A lone tyrosine sits among leucines and valines on the helical binding site of the Spo0E like sporulation regulatory protein, with charged residues on either side.

Target sequence: MRHCSVQVRGLLTRDELDRYNALMEVGSYLESQGRYDLAYTVQREVDLLIQPAIERLKAKSRERDQMTAEYLAAKKAEAEGAAANGTADAGTEEDDE

Starting minibinder, 63 residues: NEPARLNGGDPVVRLRVRKRPDSLTITFTDAKGRRESVTLQMPAKRASRIIAVLKDHFLVEEQ

Here is the predicted structure of the unmutated complex.
């Protein structure tokens, strides 16, 4: 049986996790009996069961990347605005004299 | 080749389950009626939980 990643497992709902554990137990027992053909059938159901969590993980990653990009753009704009204000203030004082 | 021969020739159509005090027997049946069985040792409460999950993923007949 192939175990899903820690990240995917952390995104399973309680119901999905309970089902995952039950199917993994059955599949692992079948493998211990040398019944890899039957374990494969159970593995396919596990793969279908966890797919929504895989999609949730992908969505979280895209959202995080977008938020990071927006944060960095906002910080760059703040730094450029602060530098422009400082330069403009210094330039304004020079012009007054 | 992949060990999906049970499913490679014909898909598993249904499971038959038999719960005993200390074990759970699962019989896999394909579309041609070919059957294969395994017996898992476990408490009856755990067997009931596993059966409930199997019913959501396979066509299950209980005995």
């Amino acid at each position: 049986m192939r175990h899903c990643s820690v990240q995917v497992r952390g995104l399973l709902t309680r119901d999905e996790l309970d089902r995952y554990n039950a199917l993994m137990e059955v599949g692992s027992y079948l493998e211990s009996q040398g019944r890899y053909d039957l374990a494969y059938t159970v593995q396919r159901e596990v793969d279908l069961l966890i797919q929504p969590a895989i999609e949730r993980l992908k969505a979280k990653s895209r959202e995080r990347d977008q938020m990071t990009a927006e944060y960095l753009a906002a910080k760059k704009a703040e730094a450029e605005g602060a530098a422009a204000n400082g330069t403009a203030d210094a330039g304004t004082e020079e012009d007054d004299e | 080749n992949e060990p999906a021969r049970l499913n490679g020739g014909d898909p598993v159509v249904r499971l038959r389950v038999r719960k005993r005090p200390d074990s759970l027997t699962i019989t896999f049946t394909d579309a041609k009626g070919r059957r294969e069985s395994v017996t898992l040792q476990m408490p009856a409460k755990r067997a009931s939980r596993i059966i409930a999950v199997l019913k959501d993923h396979f066509l299950v007949e209980e005995q």

All structures and outcomes here come from a structural model, so they are plausible predictions that no experiment has checked. Each candidate makes one swap in the parent sequence, meaning the best binder so far, and is compared with it. Only improvements are carried forward.

Leu54, on the binder's helix, only grazes target Leu23. What does Leu54Lys do?

Result: Predicted affinity decreases. No reliable bound arrangement emerges, perhaps because lysine brings a charge to a nonpolar surface.

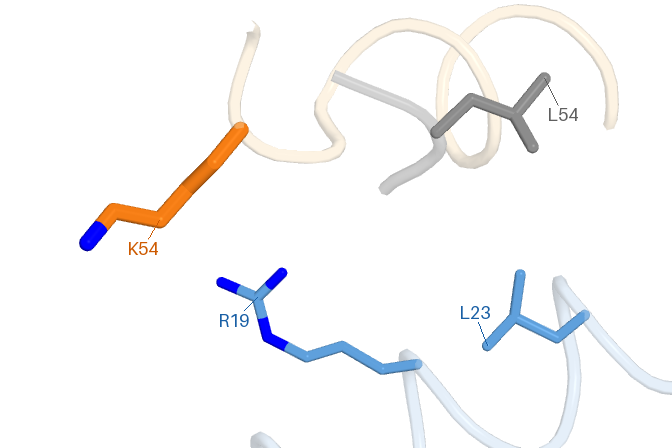
Leu54Lys laid onto the parent's pose near target Arg19 and Leu23, with the old side chain gray, the new one orange and target residues blue. Throughout, dashed lines are the polar contacts of just the one model drawn; the text goes by what most predictions agree on, which may be fewer bonds.

Ile26, on the binder's second strand, lightly contacts target Val26. How does Ile26Tyr fare?

Result: The candidate underperforms in silico. Its placement is uncertain, and the aromatic ring may be too bulky for this spot.

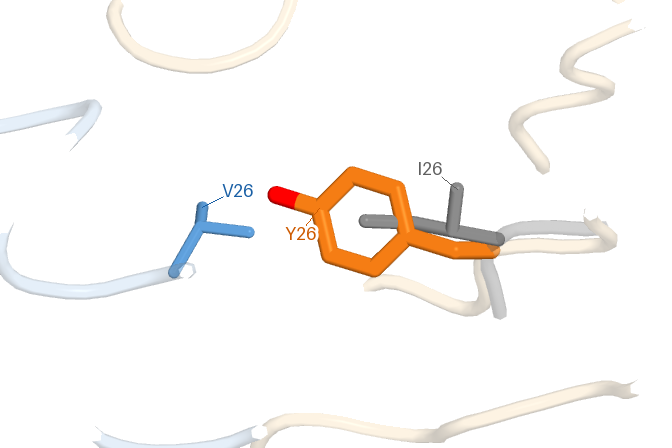
Ile26Tyr beside target Val26.

The binder's helical His57 rests against target Leu23, Glu45 and Leu49 and hydrogen-bonds to that glutamate. What follows from His57Ser?

Result: This is a poorer predicted binder, with no dependable complex. Serine is probably too short to replace the ring's packing and hydrogen bond.

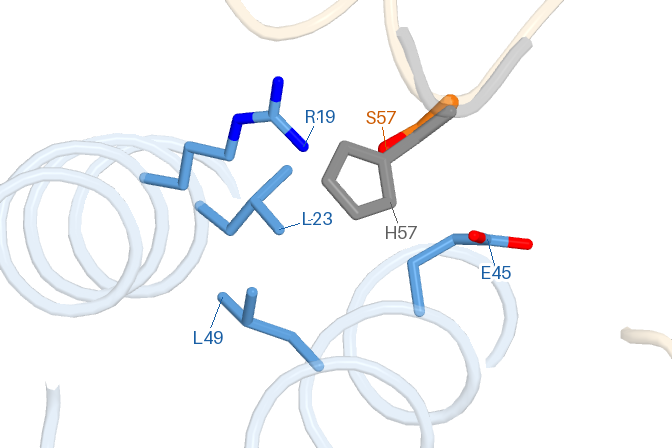
His57Ser among target Arg19, Leu23, Glu45 and Leu49.

Asp56, on the binder's helix, lies against target Arg19 and forms a salt bridge with it. How does Asp56Leu compare?

Result: Predicted affinity increases, and the swap joins the parent sequence. Leucine keeps the contact without the salt bridge, which suggests that covering the arginine's hydrocarbon stem is worth more here than pairing with its charge.

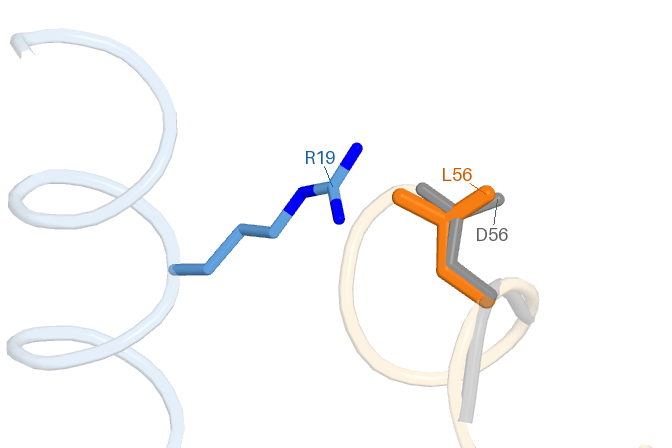
Asp56Leu next to target Arg19.

Val38, on the binder's third strand, leans on target Leu30. What happens with Val38Ile?

Result: The candidate is a poorer predicted binder. Isoleucine reaches target Tyr29 as well as Leu30, so the contacts alone do not explain the loss.

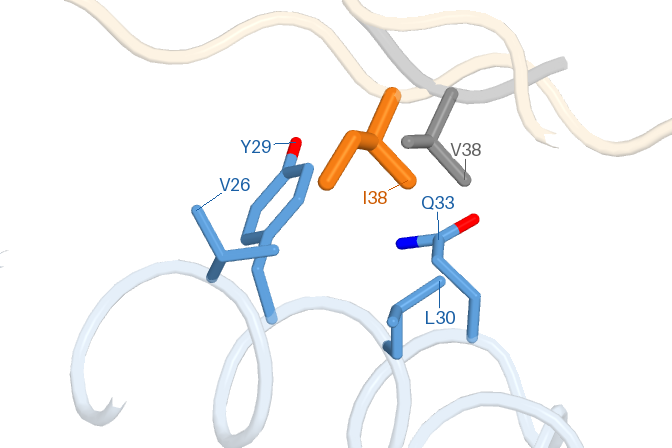
Val38Ile with target Val26, Tyr29, Leu30 and Gln33.

Binder Ile26 sits just within reach of target Val26. What is the effect of Ile26Arg?

Result: Predicted affinity decreases sharply, and the binder cannot be placed reliably. Together with the tyrosine candidate, this suggests a compact nonpolar position that tolerates charge especially badly.

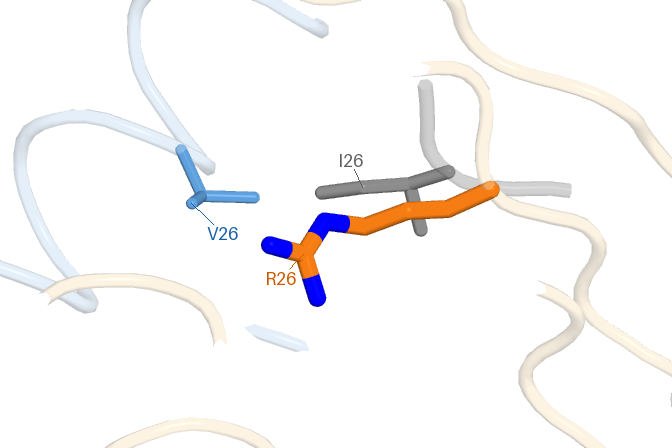
Ile26Arg beside target Val26.

Glu36, on the binder's third strand, touches Arg35 in a target loop and forms a salt bridge with it. What does Glu36Arg change?

Result: Predicted affinity stays about level, so the parent sequence keeps glutamate. The arginine pairs with target Asp37 instead, apparently trading one salt bridge for a comparable one.

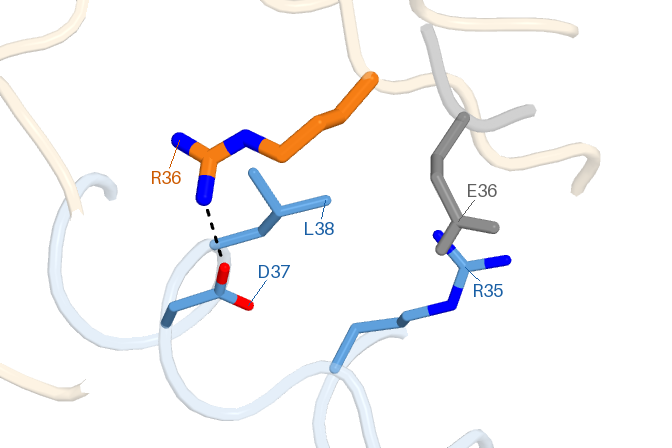
Glu36Arg near target Arg35, Asp37 and Leu38.

Val53, on the binder's helix, nestles among target Arg19, Ala22 and Leu23. How does Val53Ser perform?

Result: It underperforms in silico. Of those partners serine retains only Arg19, likely leaving the nonpolar alanine and leucine poorly covered.

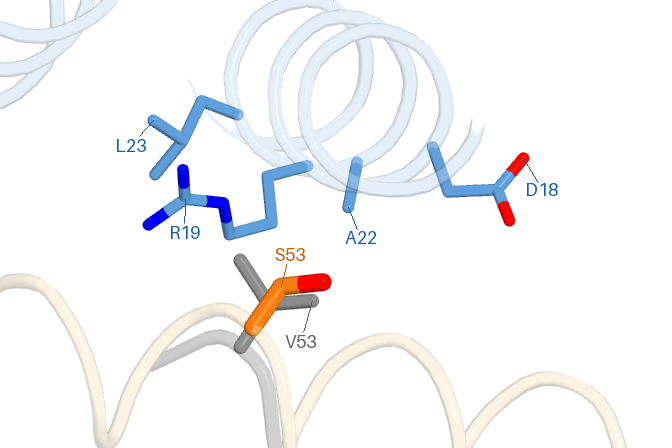
Val53Ser facing target Asp18, Arg19, Ala22 and Leu23.

Asp30, on the binder's second strand, has no consistent contact with the target. What comes of Asp30Tyr?

Result: This is a far better predicted binder and becomes the parent sequence. The tyrosine settles against target Leu38, while elsewhere binder His57 gains a hydrogen bond to target Arg19. The ring probably extends the interface over nonpolar surface that aspartate cannot use.

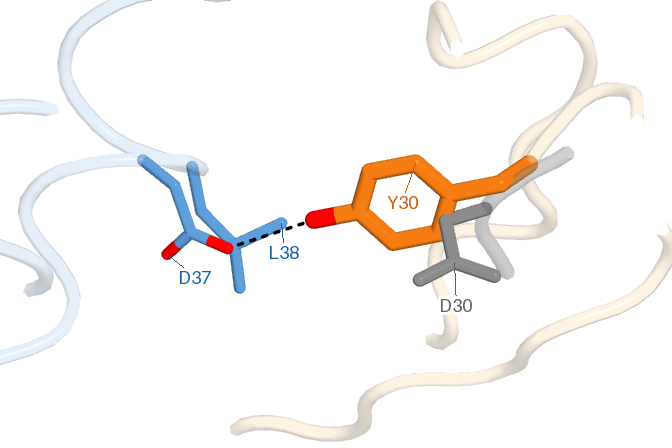
Asp30Tyr with target Asp37 and Leu38.

Binder His57 now hydrogen-bonds to target Arg19 and Glu45 while contacting target Leu23 and Leu49. How does His57Arg fare?

Result: Predicted affinity decreases steeply, and no trustworthy complex appears. Although arginine could pair with the glutamate, it may fit badly and repel the target's own arginine.

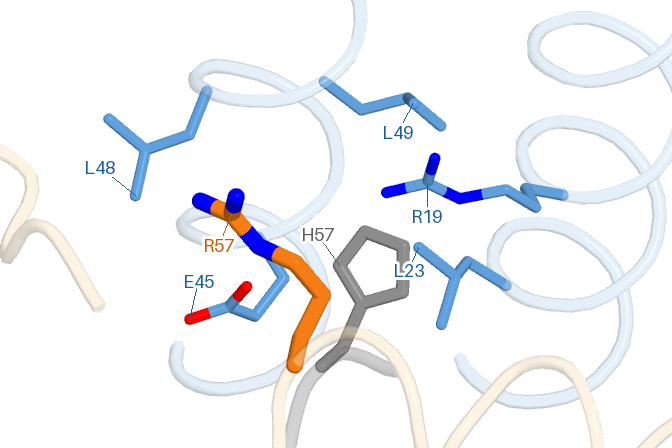
His57Arg laid onto the parent's pose among target Arg19, Leu23, Glu45 and Leu49.

Binder Leu56 lies along target Arg19. With binder Tyr30 present, what does Leu56Asp do?

Result: The candidate greatly underperforms in silico. The salt bridge returns, but binder Tyr30 leaves target Leu38, and binder His57 loses its bond to target Arg19. Leucine thus seems to support contacts beyond its own.

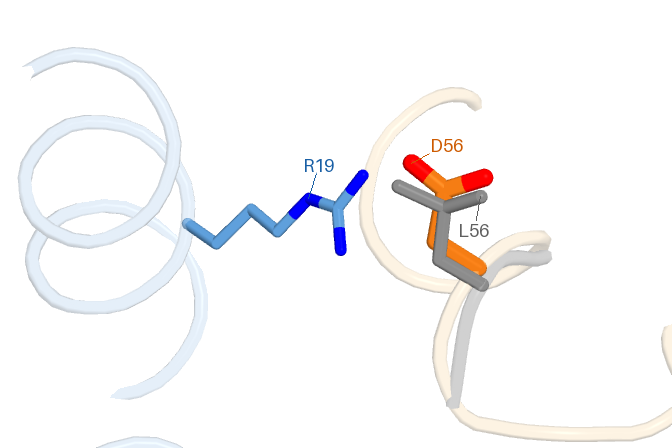
Leu56Asp next to target Arg19.

In the current parent sequence, binder Glu36 pairs with target Arg35 and touches target Leu38. What follows from Glu36Trp?

Result: It is a much poorer predicted binder, of uncertain placement. Since arginine is tolerated in the earlier background, the trouble may be a rigid, bulky ring where flexible charged side chains fit.

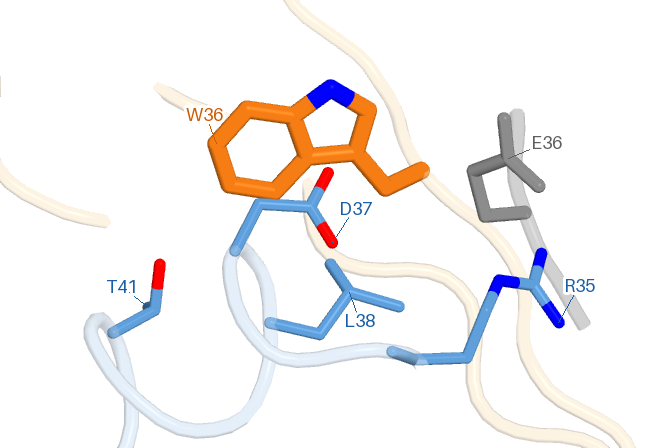
Glu36Trp near target Arg35, Asp37, Leu38 and Thr41.

Binder Val38 meets target Leu30. How does Val38Thr compare?

Result: Predicted affinity decreases greatly, although the contact persists. Threonine has nearly valine's shape, so the likely cost is a polar hydroxyl against leucine.

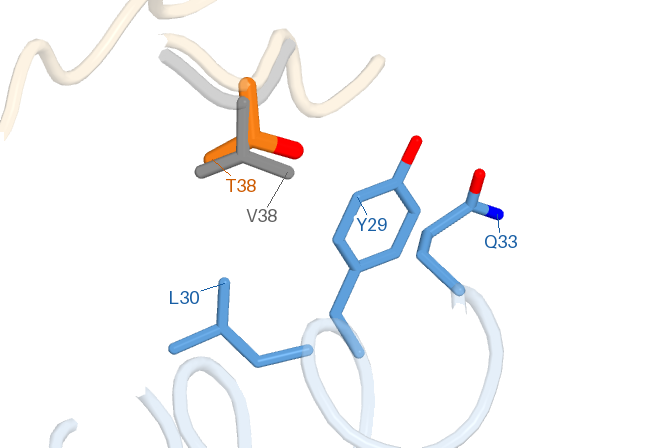
Val38Thr with target Tyr29, Leu30 and Gln33.

Ile50, on the binder's helix, presses against target Val26. What happens with Ile50Met?

Result: The candidate underperforms in silico by a wide margin. Methionine touches target Glu25, Val26 and Tyr29, and binder Val38 reaches target Arg35, but binder Glu36 now lies near the like charge of target Asp37. Repulsion or the loss of isoleucine's branched shape may contribute, though the contacts do not settle the cause.

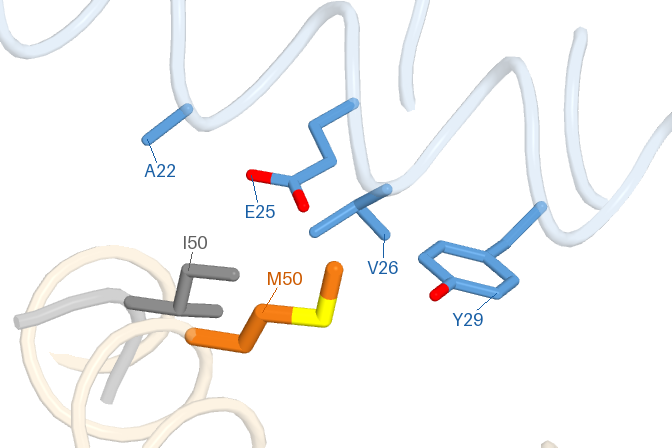
Ile50Met facing target Ala22, Glu25, Val26 and Tyr29.

Binder Val53 covers target Arg19, Ala22 and Leu23. What is the effect of Val53Glu?

Result: This is a far poorer predicted binder, with no convincing bound structure. Burying a carboxylate probably costs more than the nearby arginine can repay.

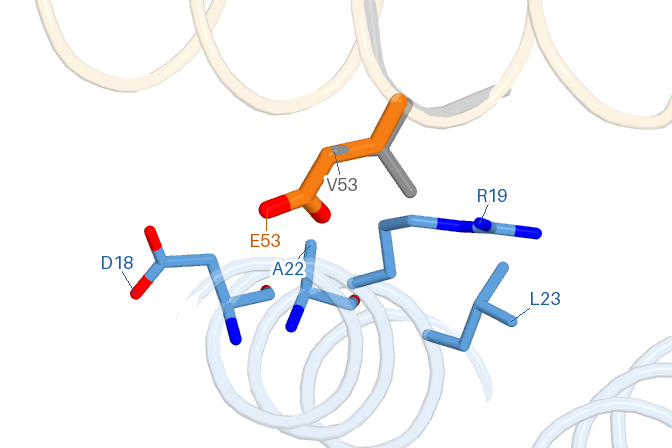
Val53Glu laid onto the parent's pose by target Asp18, Arg19, Ala22 and Leu23.

Arg49, on the binder's helix, just brushes target Glu25. What does Arg49Leu change?

Result: Predicted affinity is essentially unchanged, and arginine stays. Leucine finds no lasting target contact, so this position appears peripheral.

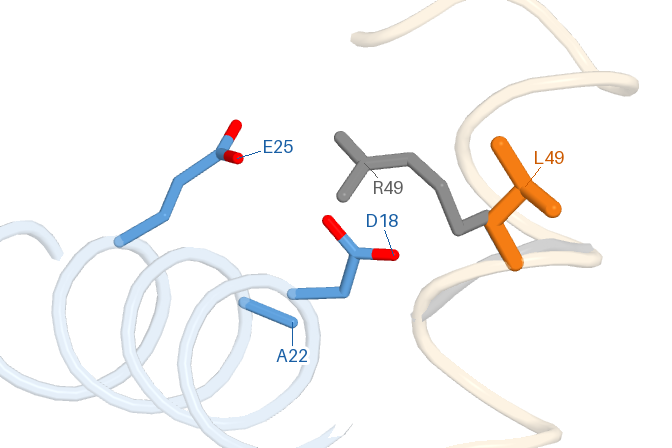
Arg49Leu near target Asp18, Ala22 and Glu25.

Binder Leu54 makes only glancing contact with target Leu23. How does Leu54Ile perform?

Result: Predicted affinity decreases markedly, and the complex becomes uncertain. So slight a contact hardly explains this. With lysine also disfavored, leucine's exact shape may help position the binder's helix.

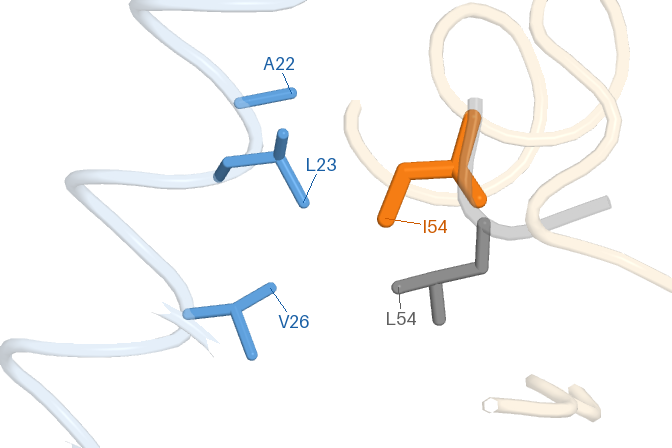
Leu54Ile with target Ala22, Leu23 and Val26.

Leu40, on the binder's third strand, rests on target Tyr29. What comes of Leu40Met?

Result: The candidate outperforms the parent sequence in silico, and the swap is kept. Methionine spans target Glu25, Val26 and Tyr29. Binder Val38 also gains contact with target Arg35, while binder Ile50 gives up target Val26. The longer, flexible side chain probably fills this patch more fully.

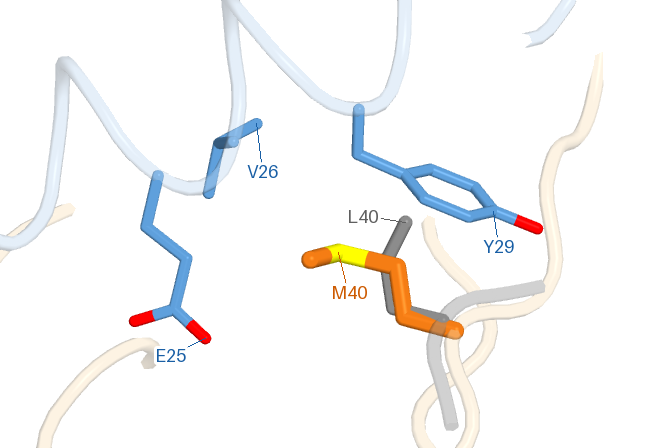
Leu40Met facing target Glu25, Val26 and Tyr29.

The best design overall carries Asp30Tyr, Leu40Met and Asp56Leu. It is a far better predicted binder than the start, with a confidently modelled interface.

Final sequence: NEPARLNGGDPVVRLRVRKRPDSLTITFTYAKGRRESVTMQMPAKRASRIIAVLKLHFLVEEQ

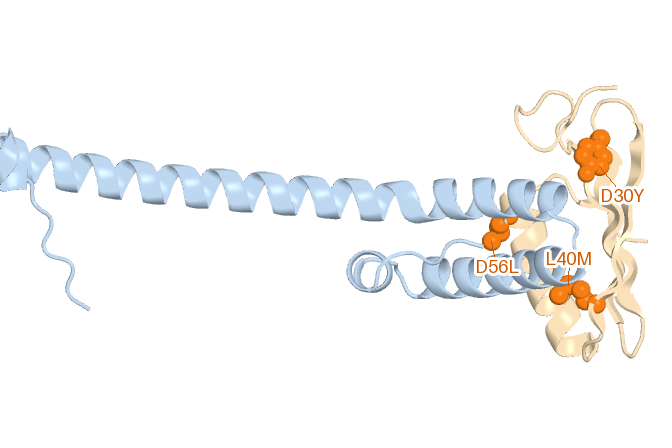
The whole final complex, with the target pale blue, the binder pale orange and side chains that differ from the start as orange spheres.

The predictions favor closely fitted nonpolar side chains around a few polar anchors. On the binder's helix, His57 hydrogen-bonds to target Arg19 and Glu45 and contacts target Leu23 and Leu49. Binder Val53 and Leu56 give nonpolar cover around target Arg19, and binder position 54 favors leucine. Binder Arg46 pairs with target Glu25, and binder Phe58 covers target Thr41, Val42 and Glu45, though no swap tests either.

On the binder's strands, the predictions favor methionine at 40 against target Tyr29, valine at 38 against target Leu30, and isoleucine at 26 against target Val26. Binder Tyr30 covers target Leu38 and, in the final model, hydrogen-bonds to target Asp37. Backbone hydrogen bonds link binder Ser37 and Thr39 to target Arg35 and Tyr29, respectively.

Within the binder, the predictions argue against polar groups at 38, 53 and 54, aspartate at 56, large rings at 26 and 36, arginine at 26, and serine or arginine at 57. Even conservative swaps at 38, 50 and 54 lower predicted affinity, so shape appears to matter more than simply adding contacts or salt bridges.